# Mutational analysis of a nanobody designed against an Rpn family nuclease

The nanobody covered a largely helical surface of its target, where aromatic and aliphatic side chains lay among polar ones, with loop residues at the border. The target was an Rpn family recombination-promoting nuclease/putative transposase from an uncultured Acetatifactor species, and the sequence used may represent a single domain.

Target sequence: MSLIEHKTAPDYNVCMQVFRYMVYIWETYEREAETVQEGMSKRQGFLYPPILPIVYYEGARQWNVPLNFRSRIREGQTFGKYLPDFEYYLVPLRDFSNEALMEKGDEISLVMMINKLQTAEDVEKFRKLFMRPRYAP

Starting nanobody (VHH): QVQLQESGGGLVQAGGSLRLSCAASGNIFLFFWMGWYRQAPGKEREFVAAIDVFGNTVYADSVKGRFTISRDNAKNTVYLQMNSLKPEDTAVYYCASGGKRYWGQGTQVTVSS

Predicted complex (target, then binder):
């Protein structure tokens, strides 16, 4: 499962943001499992789904934000293995502008453009599910 | 909004088989688990089987080895294959999603002796 965060400017807190979403997804998975059948998440064999955190960056500035979570924690080296640590996968879309991909006109460039659009929409749907007040139609 | 439509119920003799289907539409990405529940007359609704988006399954003890839950992600459909049916399997069978947040209207399964 991929978790995709779309950014238009560097965000030094992005790793905490994606971590918060990953935890929220795991908690939701667990809560649904407990509603399906009490005790299901307590079984020895119960496992959380894997989540790949991806950051799509479309901004003009260089992305200079560290990739790993521990860099955002005070004294992260001192506590080492006792702290959560992971990396998000950065996709700096600035290097692959739509104009440059269109000029190349090859199959790979077209696939990258399609994936870029679908990915951004999926992230927006995810954010709306967890962060929005309800709207009546 | 998620809409669930069950089908495949009917009358069958003991020892027979039925296959129930639950077609889901709407914003199904919200939910990890889909399940089957049943309610016999005068009894509370009880858990039968569930499957997650990754294919992990859970069964009630009363149906293990006889019932198989599966899913077709391309069709957004979940199936319950019911084999070796017994009269005590007689119930209205409900499909549910979102940990019982959304329910279908149910399909009657009647197993005669």
């Amino acid at each position: 499962m991929s978790l995709i965060e779309h950014k238009t400017a560097p965000d030094y807190n992005v790793c905490m943001q994606v971590f918060r979403y990953m935890v929220y997804i795991w908690e939701t998975y667990e809560r649904e499992a407990e509603t399906v059948q009490e005790g299901m998440s307590k079984r020895q064999g119960f496992l959380y789904p894997p989540i790949l955190p991806i950051v799509y960056y479309e901004g003009a500035r260089q992305w200079n934000v560290p990739l790993n979570f521990r860099s955002r924690i005070r004294e992260g080296q001192t506590f080492g293995k006792y702290l959560p640590d992971f990396e998000y996968y950065l996709v700096p879309l600035r290097d692959f502008s739509n104009e440059a991909l269109m000029e190349k006109g090859d199959e790979i460039s077209l696939v990258m453009m399609i994936n870029k659009l679908q990915t951004a929409e999926d992230v927006e749907k995810f954010r709306k599910l967890f962060m929005r007040p309800r709207y009546a139609p | 909004q998620v809409q669930l439509q069950e089908s495949g119920g009917g009358l069958v003799q003991a020892g027979g088989s039925l296959r129930l289907s639950c077609a889901a539409s709407g914003n199904i990405f919200l939910f990890f688990w889909m399940g089957w529940y049943r309610q016999a007359p005068g009894k509370e609704r009880e858990f039968v089987a569930a499957i997650d988006v990754f294919g992990n399954t859970v069964y009630a003890d009363s149906v293990k080895g006889r019932f198989t839950i599966s899913r077709d992600n391309a069709k957004n459909t979940v199936y319950l294959q019911m084999n070796s049916l017994k009269p005590e399997d007689t119930a209205v069978y409900y499909c549910a999603s979102g940990g019982k947040r959304y329910w279908g209207q149910g399909t009657q399964v009647t197993v005669s002796s």

All structures and changes in binding were computed, and none was measured experimentally. Residues were numbered sequentially along each chain, without an antibody numbering scheme.

In the starting model, F32 of CDR1 lay against target M1, I25, T28, Y29 and E32, while its neighbour W33 covered target Y29, E32, A33, V36 and M40. Both made backbone hydrogen bonds to target E32. In CDR2, D52 hydrogen-bonded to target Y29, F54 rested on target Y29 and P49, and V58 met target M40. Framework F47 contacted target V36, and K100 of CDR3 contacted target T35. Each variant was built from, and compared with, the best design up to that point, called the working design.

## 1. F54G and Y59D

This CDR2 pair was predicted to be neutral and was not retained. Glycine gave up the ring's contacts with target Y29 and P49, and the binder shifted, while position 59 made no stable contact as either residue. The ring therefore appeared dispensable, although the two mutations could have offset each other.

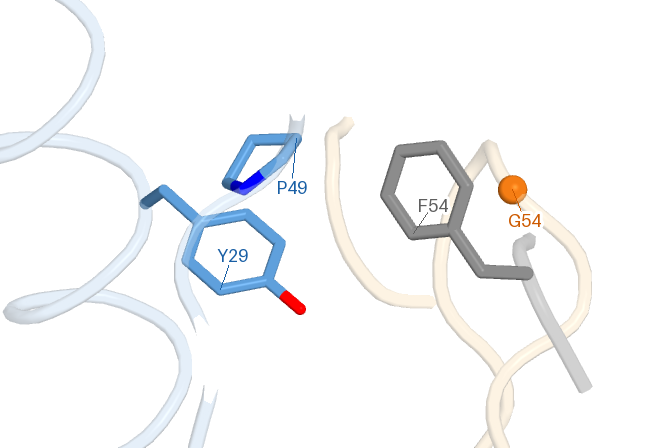
F54G beside target Y29 and P49, with the old side chain in gray, the new residue in orange and the target in blue. Each close-up shows one of several predicted models, with close polar atoms joined by dashes; the text counts only contacts that most of the models share.

## 2. F54M

Methionine at position 54 was predicted to improve binding. The binder moved, and this residue exchanged target Y29 and P49 for target P50. A flexible, nonpolar chain may have fitted the proline-containing loop better than a rigid ring. F54M entered the working design.

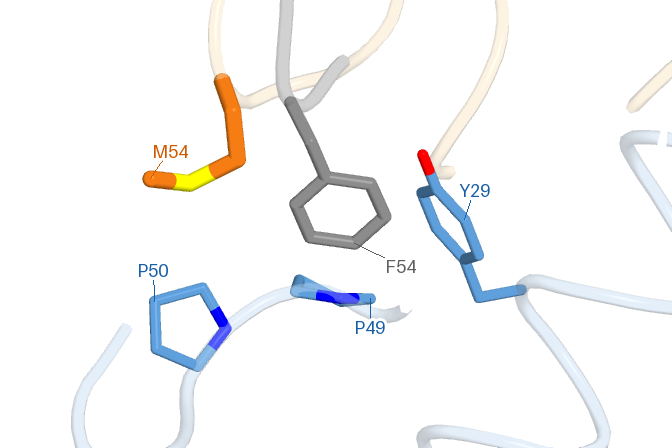
F54M with target Y29, P49 and P50.

## 3. D52Y and V53L

Together, these CDR2 mutations were predicted to be strongly deleterious, and the variant could not be placed reliably on the target. D52 had hydrogen-bonded to target Y29, and V53 had only grazed target M1. Loss of that bond or crowding by the larger side chains may have been responsible.

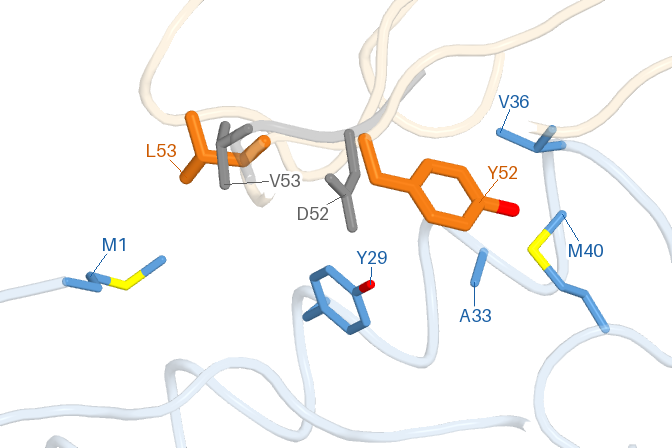
D52Y and V53L superimposed on the working design's pose, with target M1, Y29, A33, V36 and M40.

## 4. L30I and N56D

The predicted effect of L30I in CDR1 with N56D in CDR2 was negligible, so the working design was unchanged. Position 30 lost its packing against target F126, and position 56 its faint contact with target Y29. In the shifted pose, binder V53 settled against target M1 and binder M54 against target P49, possibly compensating.

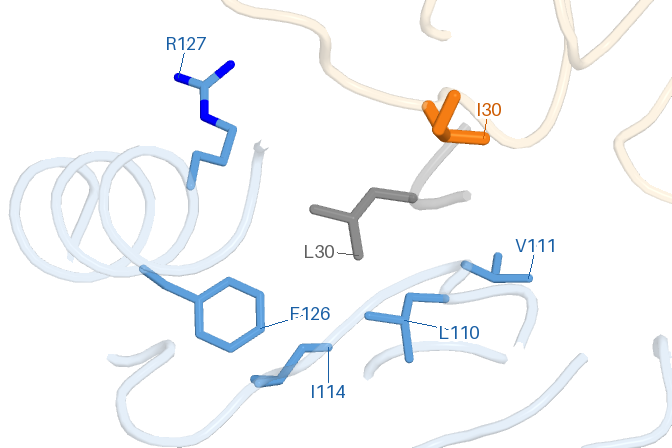
L30I with target L110, V111, I114, F126 and R127.

## 5. W33R

Arginine in place of W33 was predicted to impair binding severely, leaving no dependable model of the complex. The tryptophan had spanned the target from Y29 to M40, including the nonpolar A33 and V36. A slender, charged side chain was probably a poor substitute for a broad ring on this patch.

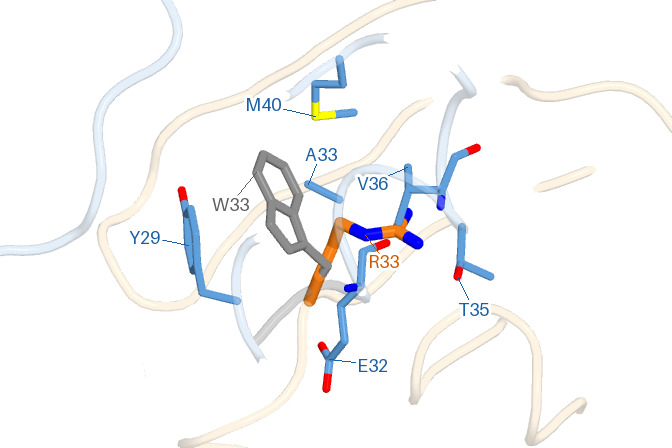
W33R superimposed on the working design's pose, with target Y29, E32, A33, T35, V36 and M40.

## 6. L30G

L30G was predicted to be beneficial and was carried forward. The leucine had rested on target F126, whereas glycine only brushed target T28 and E32. As the binder repositioned, its F47 left target Q37, but its F29 gained target Y24 and I25. Glycine may have let CDR1 bend to bring this neighbouring ring onto the helix.

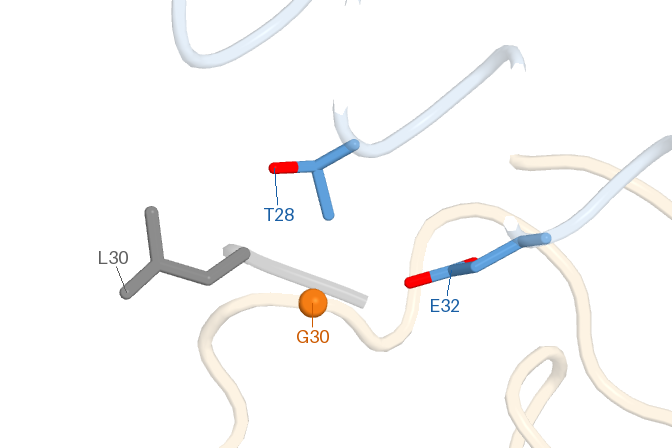
L30G near target T28 and E32, with the previous binder aligned to the new pose.

## 7. F32L and G99F

Combining F32L in CDR1 with G99F in CDR3 had a strongly negative predicted effect. Leucine kept the backbone hydrogen bond but no longer reached target M1 or I25. The binder shifted, separating its F29 from target Y24 and I25 and its A50 from target V36. New contacts did not make up the difference, although binder F99 lay against target E32, and binder Y37 and G98 hydrogen-bonded to target V36 and T35, respectively. Reduced hydrophobic packing by CDR1 was a plausible cause, but neither mutation was tested alone.

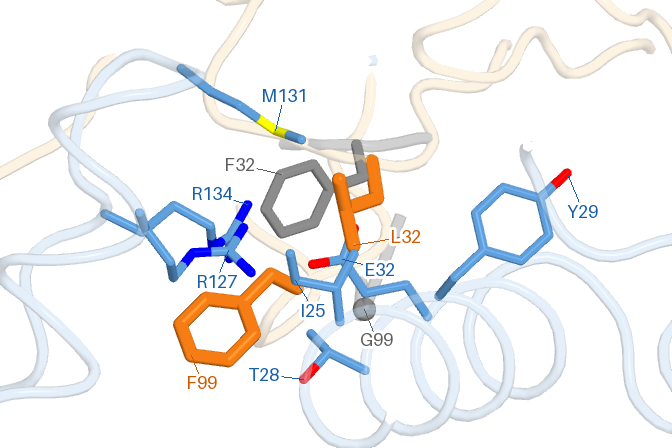
F32L and G99F with target residues including I25, T28, Y29 and E32, the previous binder aligned to the new pose.

## 8. G30N

Asparagine at position 30 was predicted to impair binding. It made only glancing contact with target E32 and L129, and binder F29 came away from target Y24 and I25. The altered pose added contacts with target T35, Q37 and M40, but these apparently mattered less than the CDR1 arrangement that glycine allowed.

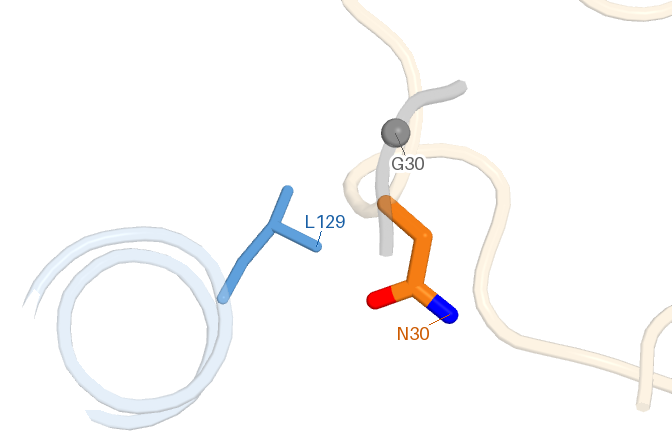
G30N near target L129, with the previous binder aligned to the new pose.

## 9. F32E

F32E was predicted to be highly deleterious. The new glutamate retained the backbone hydrogen bond and contact with target T28 and Y29, but lost target M1 and I25. Besides removing nonpolar surface, it placed a negative charge near the target's own E32, which was probably unfavourable.

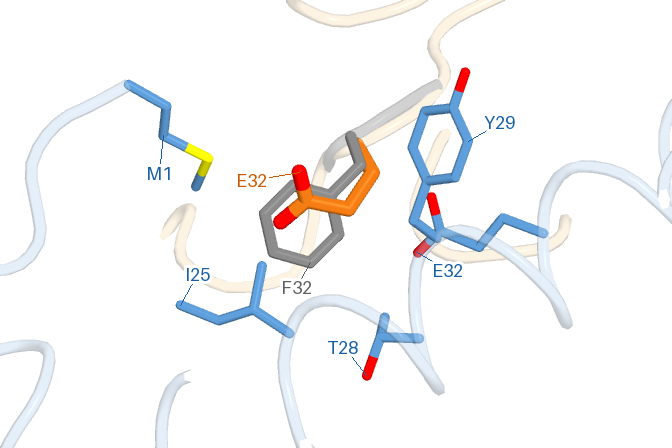
F32E with target M1, I25, T28, Y29 and E32, the previous binder aligned to the new pose.

## 10. D52Q and G99T

The predicted effect of this pair was large and negative, and no reliable pose emerged. Glutamine, longer than aspartate and uncharged, may have disrupted the hydrogen bond to target Y29. Alternatively, threonine may have crowded CDR3 where G99 had skimmed target E32 and T35.

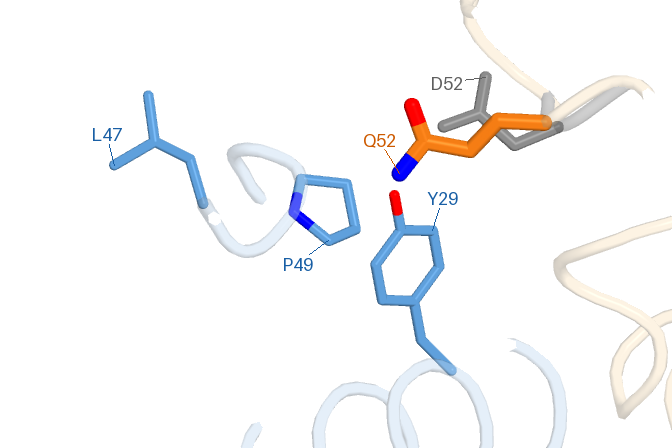
D52Q superimposed on the working design's pose, with target Y29, L47 and P49.

## 11. G30S

Serine at position 30 was predicted to be deleterious. The pose shifted, and the residue kept a marginal contact with target E32 while losing that with target T28. So small a difference did not explain the result, which was nonetheless consistent with a backbone preference for glycine.

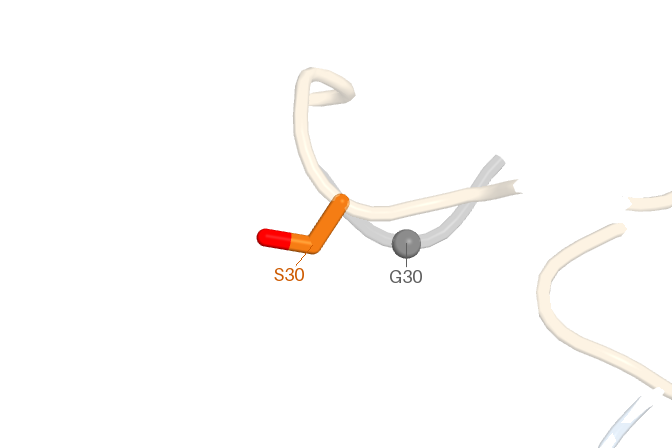
G30S with the previous binder aligned to the new pose and no target residue near enough to be drawn.

## 12. M54F

Restoring phenylalanine at position 54 was predicted to impair binding. The ring kept the contacts that methionine by then made with target P49 and P50, and added target Y29 as the binder shifted. As in variant 2, methionine was preferred, suggesting that fit mattered more here than the extent of contact.

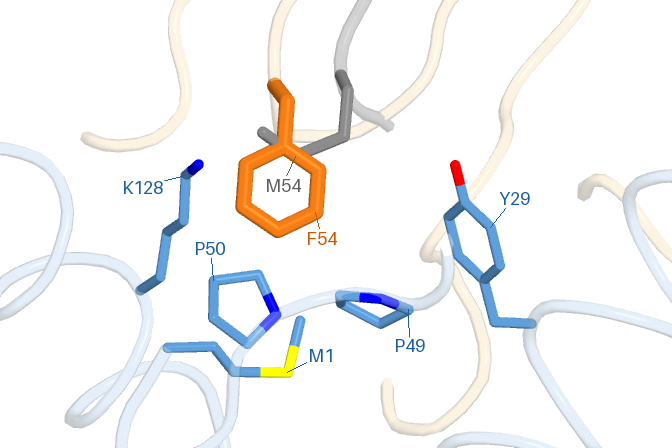
M54F with target M1, Y29, P49, P50 and K128.

## 13. F29G and V53T

These two mutations had a negative predicted effect. Glycine removed the packing against target Y24 and I25, and threonine lost valine's slight contact with target M1. The repositioned binder gained contacts at target V36, Q37 and M40, but its F32, A50 and K100 parted from target I25, V36 and T35, respectively. Loss of the F29 ring seemed the likelier cause, though it was not isolated.

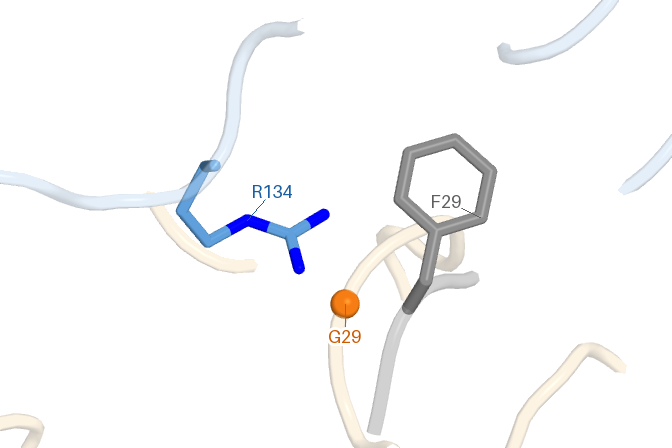
F29G near target R134, with the previous binder aligned to the new pose.

## 14. F32S

F32S was predicted to impair binding greatly. Serine retained only a light touch on target E32, without the backbone hydrogen bond, and binder F29 lost target Y24 and I25 as the pose changed. The large ring at position 32 thus appeared to anchor the surrounding loop as well.

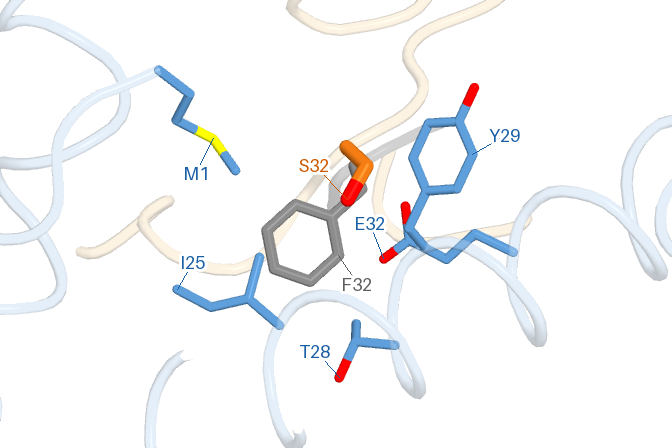
F32S with target M1, I25, T28, Y29 and E32.

## 15. I28T and F31G

This CDR1 pair was predicted to be beneficial and was retained. Binder position 28 had no stable target contact before or after. F31 had scarcely reached target E32, whereas G31 formed a backbone hydrogen bond to it. Binder F29 also gained target T28, and the backbone of binder K100 bonded to target T35. A second glycine may have let the loop sit closer to the helix, although a contribution from I28T could not be excluded.

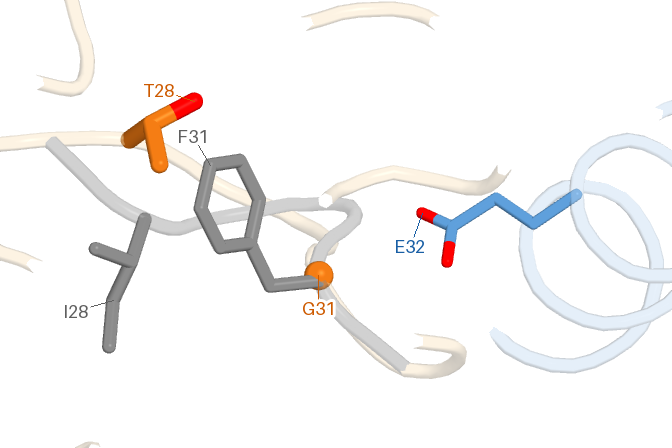
F31G and I28T with target E32, the previous binder aligned to the new pose.

## Final design and interface preferences

The best design carried I28T, L30G, F31G and F54M. It had a confidently modelled interface and was predicted to bind far better than the starting nanobody.

Final sequence: QVQLQESGGGLVQAGGSLRLSCAASGNTFGGFWMGWYRQAPGKEREFVAAIDVMGNTVYADSVKGRFTISRDNAKNTVYLQMNSLKPEDTAVYYCASGGKRYWGQGTQVTVSS

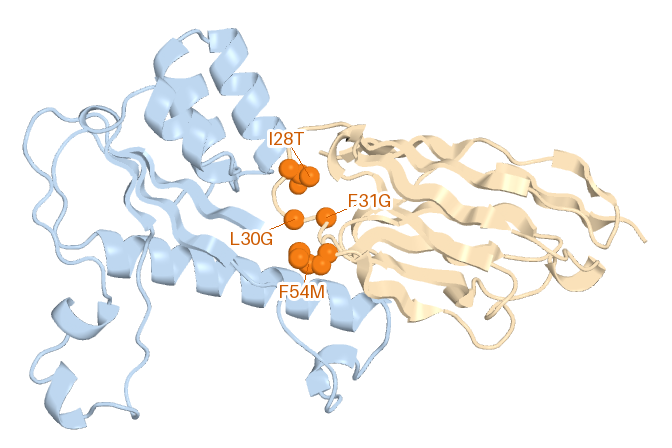
The final complex, with the target in pale blue, the binder in pale orange and side chains that differ from the start as orange spheres.

The predictions favoured large aromatic side chains at binder positions 32 and 33, covering the target helix from I25 to V36 while their backbone bonded to target E32. Binder F29 extended this cover to target Y24. Glycine was preferred at binder position 30 and, alongside I28T, at 31. In CDR2, the models favoured methionine at 54 against target P49 and P50, and supported keeping D52 for its hydrogen bond to target Y29, although that position was only changed in pairs. They argued against side chains at binder position 30, a return to phenylalanine at 54 and, most strongly, a small polar or charged residue at 32 or arginine at 33.